The site posed a problem of mixed chemistry: a binder had to cover methionine, isoleucine and aromatic side chains while also accommodating the carboxylates, amides and loop backbone that lay among them. The target was a YybH family protein from Salegentibacter, and the binder was a 92-residue minibinder.

Target sequence: MKNSISLLMFILLISLSVHSQTAPANSANVEDVIHERTQMMVQKINDGDHKSFASFFAEDATMKLTGTEAFTGREAIAEAHRPMTENGMQIEIESDEIFYNEDFVTETGSYKIFTADGEQVDYGDFMTLWKNIDGNWQIYRDVISSSGK

Starting binder sequence: DEEVEELIEELQELIKEIKKELKKIDSKSHSRAIRLLWKLVRMYERSVEKAAKNSDTSIAYLKQLRRMLKKILRRVENNPDDDDISVAYLFF

Modelled complex:
């Protein structure tokens, strides 16, 4: 059988292409990709892996947090999070808006940070600029604004 | 490394000073903020202890710990009873 499946699938793909009047799925696909990458990144920080967390950033990324100078590059970003990950702190992120244009995505949302025993110690909002580098969505600029004092 | 040892000693002195100031405040207040500041100081104390045992500890990392501990000390000296703690104490 080579494939009644192949022939049927081929006909369906041609029909879909010919009848494709839906908006390109690229922005919906990009939203799903960015949400997945955000969740994977949060999982790495919550698992205690500050270096894997930092690998979601571009090599020349900057990260600006309330009350300190910006961190530039993956090593600085990883080291800035090492005390947190070594002590089992947890982050929750809630994505709000995704704005997609070609090789850039702006993601906005809110965050909370907890101690290992579950006590909230920070909260605020973020705006993250993602850049598509050869098919890889990486954080290029990240701004985090604490609402705490 | 002599610079590493000096930085670790400085970090340990900062932690002692922060604890001293927190103990003064703790006798007067039992706020959530004071409890959280104790958790943060103990968290960074563990980080300094790990760094002291690690032969590959980077000077850059130790300087980040120093910056953060100095921020905590300033918070304890000025506004210890505020119920929120900024992200700067968690990320630098």
């Amino acid at each position: 059988m080579k494939n009644s499946i192949s022939l049927l699938m081929f006909i369906l793909l041609i029909s879909l292409s010919v009848h494709s009047q839906t908006a390109p799925a690229n922005s919906a696909n990009v939203e799903d990709v960015i949400h997945e990458r955000t969740q994977m990144m949060v999982q790495k920080i919550n698992d205690g892996d500050h270096k894997s967390f930092a690998s979601f950033f571009a090599e020349d990324a900057t990260m600006k947090l309330t009350g300190t100078e910006a961190f530039t590059g993956r090593e600085a970003i990883a080291e800035a999070h090492r005390p947190m990950t070594e002590n089992g702190m947890q982050i929750e992120i809630e994505s709000d808006e995704i704005f997609y244009n070609e090789d850039f995505v702006t993601e906005t949302g809110s965050y909370k940070i907890f101690t290992a025993d579950g006590e909230q110690v920070d909260y605020g909002d973020f705006m993250t600029l993602w850049k598509n580098i050869d098919g890889n969505w990486q954080i290029y600029r990240d701004v985090i604004s604490s609402s705490g004092k | 490394d002599e610079e590493v040892e000096e930085l670790i000693e400085e970090l340990q002195e900062l932690i002692k000073e922060i604890k001293k100031e927190l103990k003064k405040i703790d006798s007067k207040s039992h706020s959530r903020a004071i409890r959280l500041l104790w958790k943060l100081v103990r968290m960074y104390e563990r980080s300094v202890e790990k760094a002291a045992k690690n032969s590959d500890t980077s000077i850059a990392y130790l300087k980040q710990l120093r910056r953060m501990l100095k921020k905590i000390l300033r918070r304890v000296e000025n506004n210890p009873d505020d119920d929120d703690i900024s992200v700067a104490y968690l990320f630098f």

Binding was never measured, and every structure and outcome described here was a computational prediction.

At the start, binder helix 2 formed salt bridges from R35 and K39 to target E119 and from K39 to target D117, while its M43, R46 and S47 gathered around target N87. On helix 3, Y61 lay against target R82 and P83. In the binder's C-terminal loop, F91 met target M84, and F92 met target F71 and A80. A script chose the binder mutations, and each variant was built on and compared with the best design so far, the incumbent.

M68F, in helix 3, was predicted to be neutral. The methionine had no stable contact with the target, and the phenylalanine only grazed target A80. The ring apparently covered too little surface to matter, and the starting design remained the incumbent.

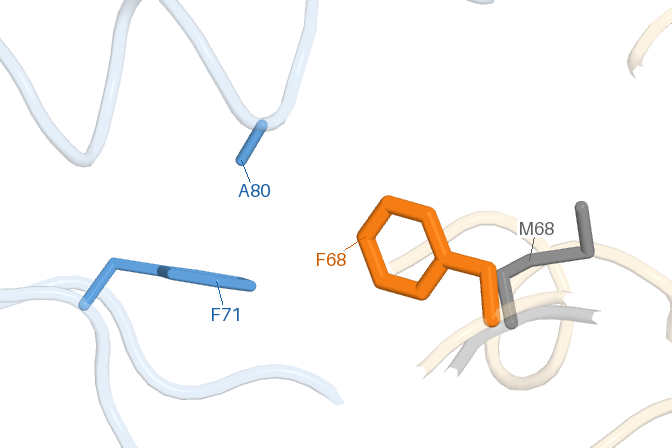
M68F is shown with the old side chain in gray, the new one in orange, and target F71 and A80 in blue. Throughout, dashed lines are the polar contacts of just the one model drawn; the text counts only contacts that most of the models share.

A60L, also in helix 3, ranked better and became the incumbent. Where alanine had made no lasting contact, leucine rested against target E75 and E79, plausibly using the nonpolar methylenes beneath their carboxylates. Binder S58 also gained a hydrogen bond to target E79, and binder Q64 settled against target P83. These gains seemed to outweigh the contacts lost by binder Y44, R46 and K71.

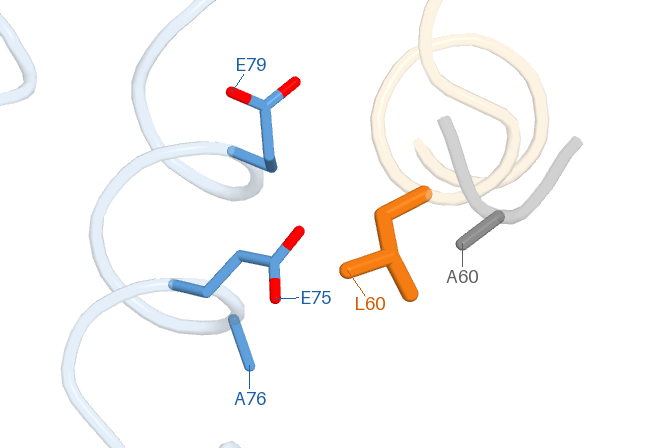
A60L is shown with target E75, A76 and E79.

Q64F/R67P ranked far worse and was discarded. In the incumbent's helix 3, Q64 had touched target A80 and P83 and hydrogen-bonded to the A80 backbone, while R67 had bonded to target T68. The variant could not be placed reliably on the target. Proline lacks the amide hydrogen that a helix needs, making it the likelier cause, but neither mutation was tested alone.

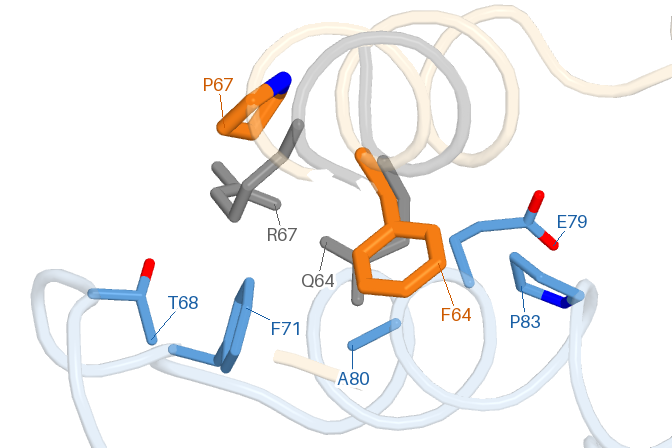
Q64F/R67P is overlaid on the earlier design's pose, with target T68, F71, E79, A80 and P83.

L40P was predicted to be strongly deleterious and was dropped. L40, in helix 2, had only brushed target M89, yet the variant yielded no trustworthy complex. With so little direct contact at stake, the probable explanation was that proline disturbed the helix presenting binder K39 and M43.

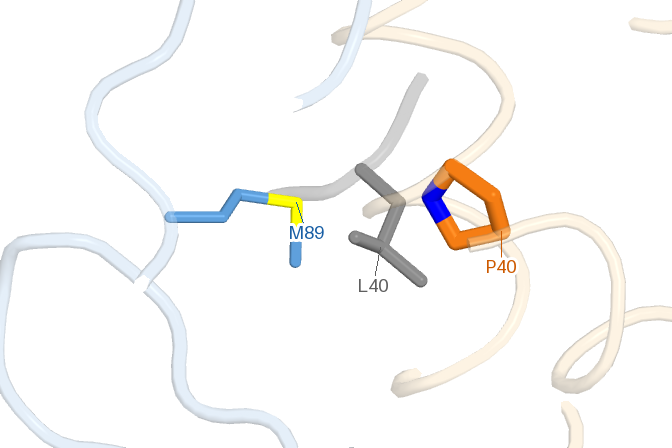
L40P is shown with target M89.

A33R/K71R was expected to enhance affinity, and both mutations were carried forward. In helix 2, A33 had made no steady contact, and R33 just reached target K149. In helix 3, the glancing contact of K71 with target T66 became a hydrogen bond from R71 to that residue's backbone, a natural role for a guanidinium group. Binder M68 and R75 gained packing against target P83 and K149, respectively, while binder R32 lost its salt bridge to target E119. The benefit could not be assigned to either mutation alone.

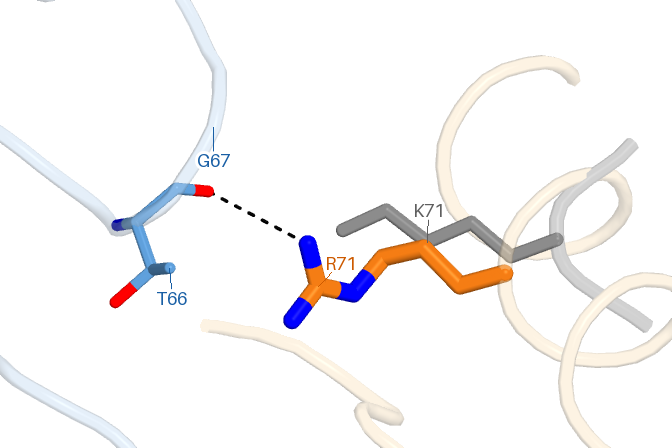
K71R is shown with target T66 and G67.

Y61D/A88W ranked far below the incumbent and was rejected. Y61 had covered target R82 and P83 and hydrogen-bonded to target E86, and A88, in the terminal loop, had paired its backbone with that of target V121. No dependable binding mode emerged for the variant. Aspartate may have been repelled by the target's nearby glutamates, tryptophan may have crowded the loop, or both.

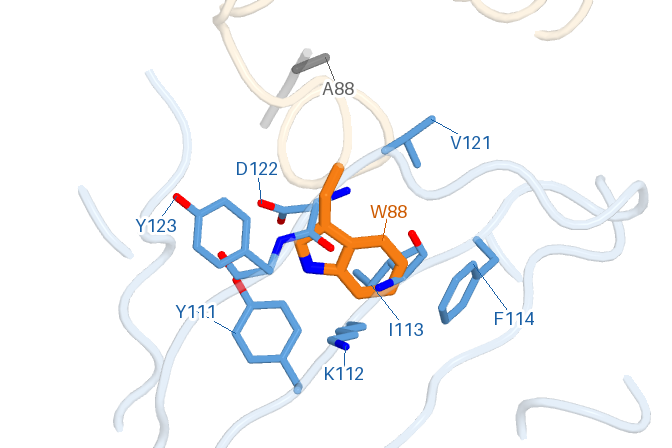
A88W is overlaid on the earlier design's pose, with target Y111, K112, I113, F114, V121, D122 and Y123.

N54D left the ranking essentially unchanged and was not kept. This position, in the loop between helices 2 and 3, went from no persistent contact to a faint one with target R82, and binder F92 lost its packing against target H81. The new charge complemented the arginine, but so marginal an encounter was probably worth little.

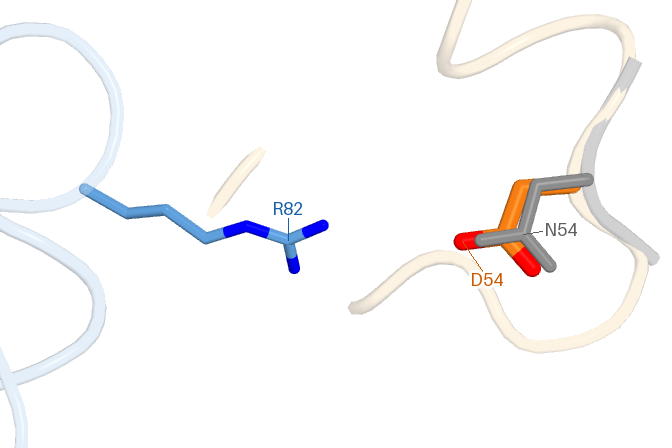
N54D is shown with target R82.

The helix 3 pair R71Q/R75K was predicted to be neutral, so both arginines stayed. Q71 gave up the hydrogen bond to the backbone of target T66 and only skimmed that residue. K75 reproduced the arginine's packing and hydrogen bond at target K149. This suggested that the T66 bond was dispensable and that either long cationic side chain could serve at position 75.

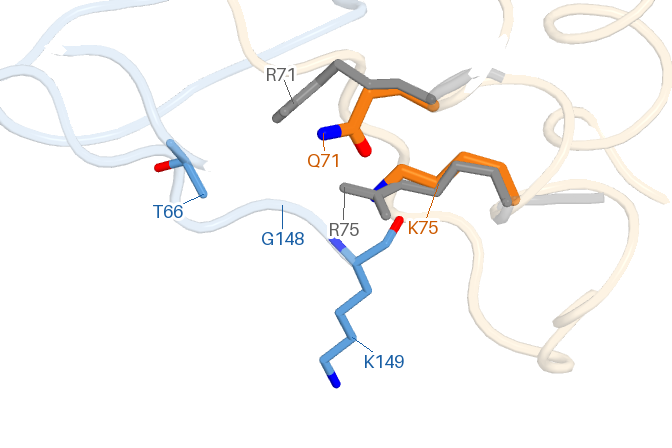
R71Q/R75K is shown with target T66, G148 and K149.

S47T, in helix 2, ranked level with the incumbent and was not adopted. Threonine preserved the serine's hydrogen bond to target N87 and, with its extra methyl group, added packing against target P83. Elsewhere, gains such as a bond from binder R46 to target N87 came with losses, including the contacts of binder Q64 with target A80. The changes may have cancelled.

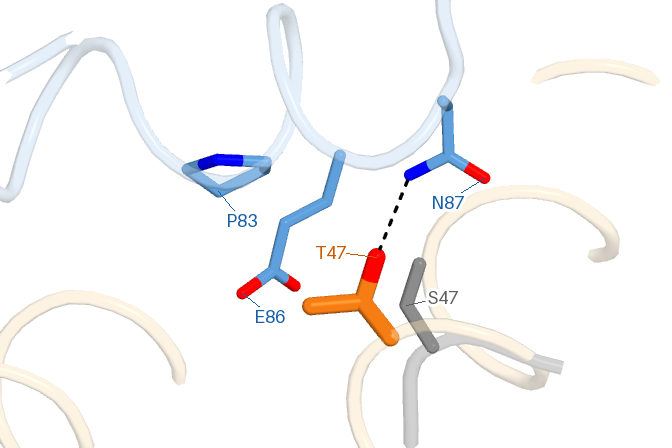
S47T is shown with target P83, E86 and N87.

L36Q/Y61D was expected to reduce affinity sharply and was set aside. It replaced a helix 2 leucine that had leaned on target E119, along with the tyrosine spanning target R82, P83 and E86, and no credible pose resulted. Both variants containing Y61D had now fared very badly, which cast suspicion on the aspartate, although each had carried another mutation.

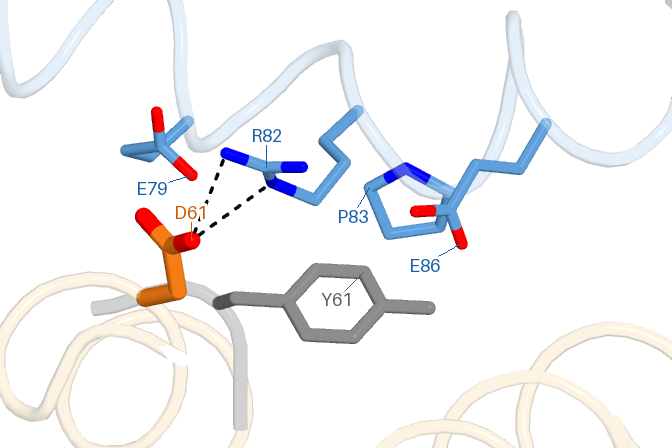
Y61D is shown with target E79, R82, P83 and E86.

For L65Y, in helix 3, the prediction was neutral, and leucine was retained. Tyrosine kept the leucine's contact with target P83, extended onto target E86, and hydrogen-bonded to target E86 and N87. Meanwhile, binder L60 lost contact with target E75, and binder R71 lost its bond to target T66. Those losses, or the cost of stripping water from polar groups, may have offset the new bonds.

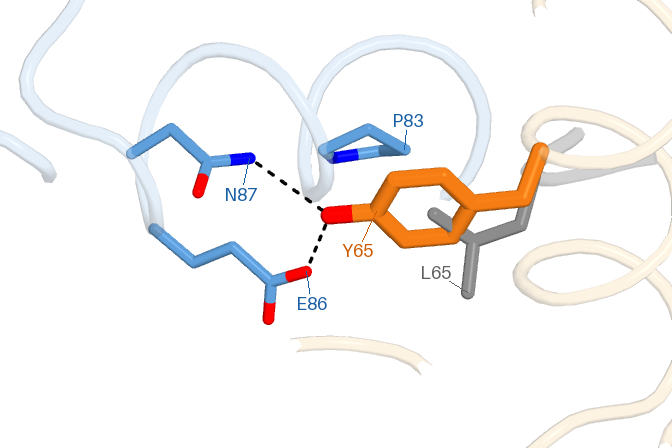
L65Y is shown with target P83, E86 and N87.

Q64L was predicted to be beneficial and joined the incumbent. Glutamine had bonded to the backbone of target A80 and touched target A80 and P83, whereas leucine nestled among target F71, E79 and A80. An aromatic ring, a glutamate's methylenes and a methyl group plausibly made better surroundings for a hydrocarbon than for an amide. Binder R46 and K50 gained hydrogen bonds to target N87 and the E86 backbone, respectively, and binder L36 shifted from target E119 to V121. Binder Y61 lost its bond to target E86, which therefore appeared inessential.

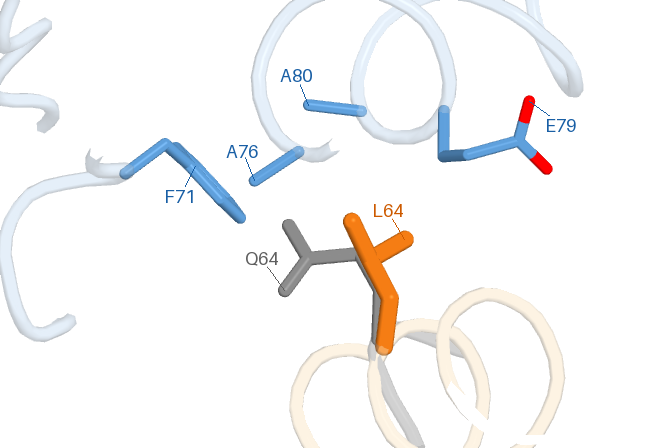
Q64L is shown with the old binder overlaid on the new pose, alongside target F71, A76, E79 and A80.

D84Y, in the terminal loop, ranked worse and was discarded. Aspartate had lightly touched target K149, and tyrosine found no steady partner. Further along the loop, A88 lost its packing against target D122 and K149, and F92 lost target I144, although Y89 gained target S146. The harm was possibly indirect, arising from a rearranged loop.

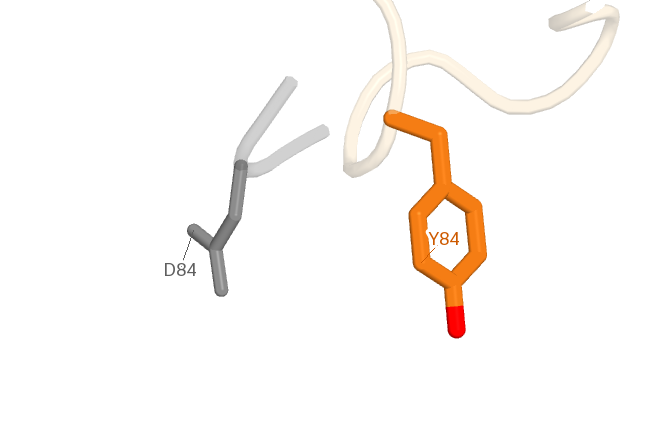
D84Y is shown with the old binder overlaid on the new pose and no target residue near enough to draw.

R46N/A88S ranked better and replaced the incumbent. In helix 2, N46 bonded to target N87 as the arginine had. S88 kept the alanine's packing against target D122, G148 and K149 and added hydrogen bonds to the backbone of target V121 and K149. Binder K39 also gained a bond to target T115. A small hydroxyl-bearing residue seemed well suited to this close approach to the target backbone, though its contribution was not separated from that of R46N.

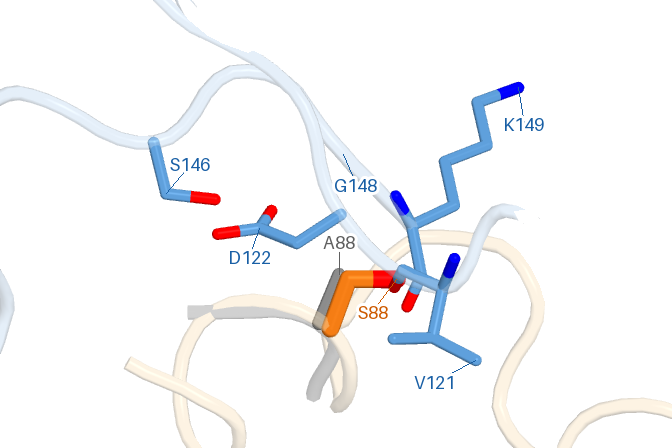
A88S is shown with target V121, D122, S146, G148 and K149.

F91V, in the terminal loop, was predicted to be severely deleterious and was rejected. Phenylalanine had rested on target M89 and V121, and valine touched these as well as target M84 and I113, so the local contacts did not explain the result. The smaller side chain may have filled the hydrophobic patch poorly and shifted the binder. Consistent with a shift, binder K39, R67 and M68 lost contacts with target T115, E69 and F71, respectively.

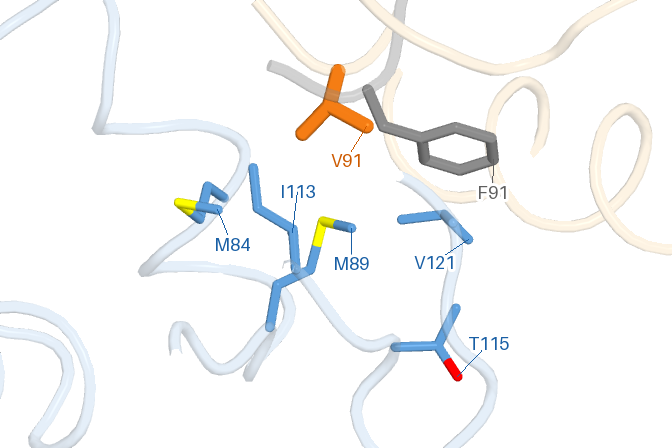
F91V is shown with target M84, M89, I113, T115 and V121.

The best design overall carried A33R/R46N/A60L/Q64L/K71R/A88S. It ranked far better than the start, and its interface was predicted with confidence.

Final binder sequence: DEEVEELIEELQELIKEIKKELKKIDSKSHSRRIRLLWKLVRMYENSVEKAAKNSDTSILYLKLLRRMLKRILRRVENNPDDDDISVSYLFF

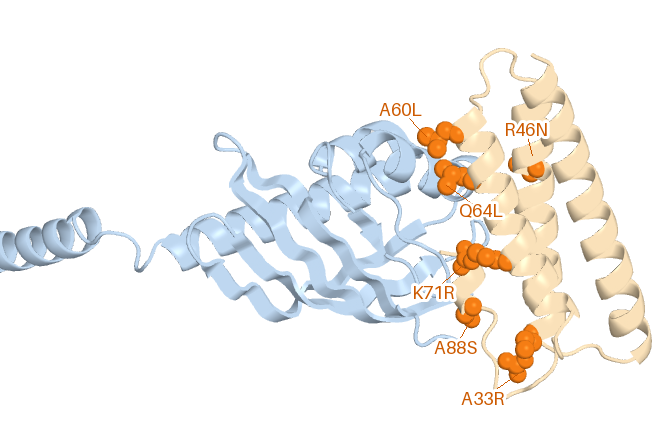
The whole final complex is shown with the target in pale blue, the binder in pale orange, and side chains that differ from the start as orange spheres.

Against this target, the predictions favored leucines at binder positions 60 and 64, covering target F71, E75, E79 and A80, next to binder Y61 on target R82 and P83. In the terminal loop, they favored phenylalanine over valine at 91, against target M89 and V121, and a small residue at 88, where serine bonded to the target backbone. The best design also set binder F92 against target L65, M84, Y111, I113 and I144, and paired the cationic R35 and K39 with the target's acidic D117 and E119 patch, although these positions were never varied. Hydrogen-bonding side chains at binder 46 and 47 suited target N87, and binder 47, 54, 65, 68, 71 and 75 tolerated the alternatives tried.

The predictions disfavored proline within the interface helices and tyrosine at binder 84. On the evidence of paired mutations only, they also argued against aspartate at 61 and a bulky side chain at 88. Extra hydrogen bonds did not by themselves ensure a better ranking, and the gains traceable to single mutations both came from placing a leucine against the target's helix.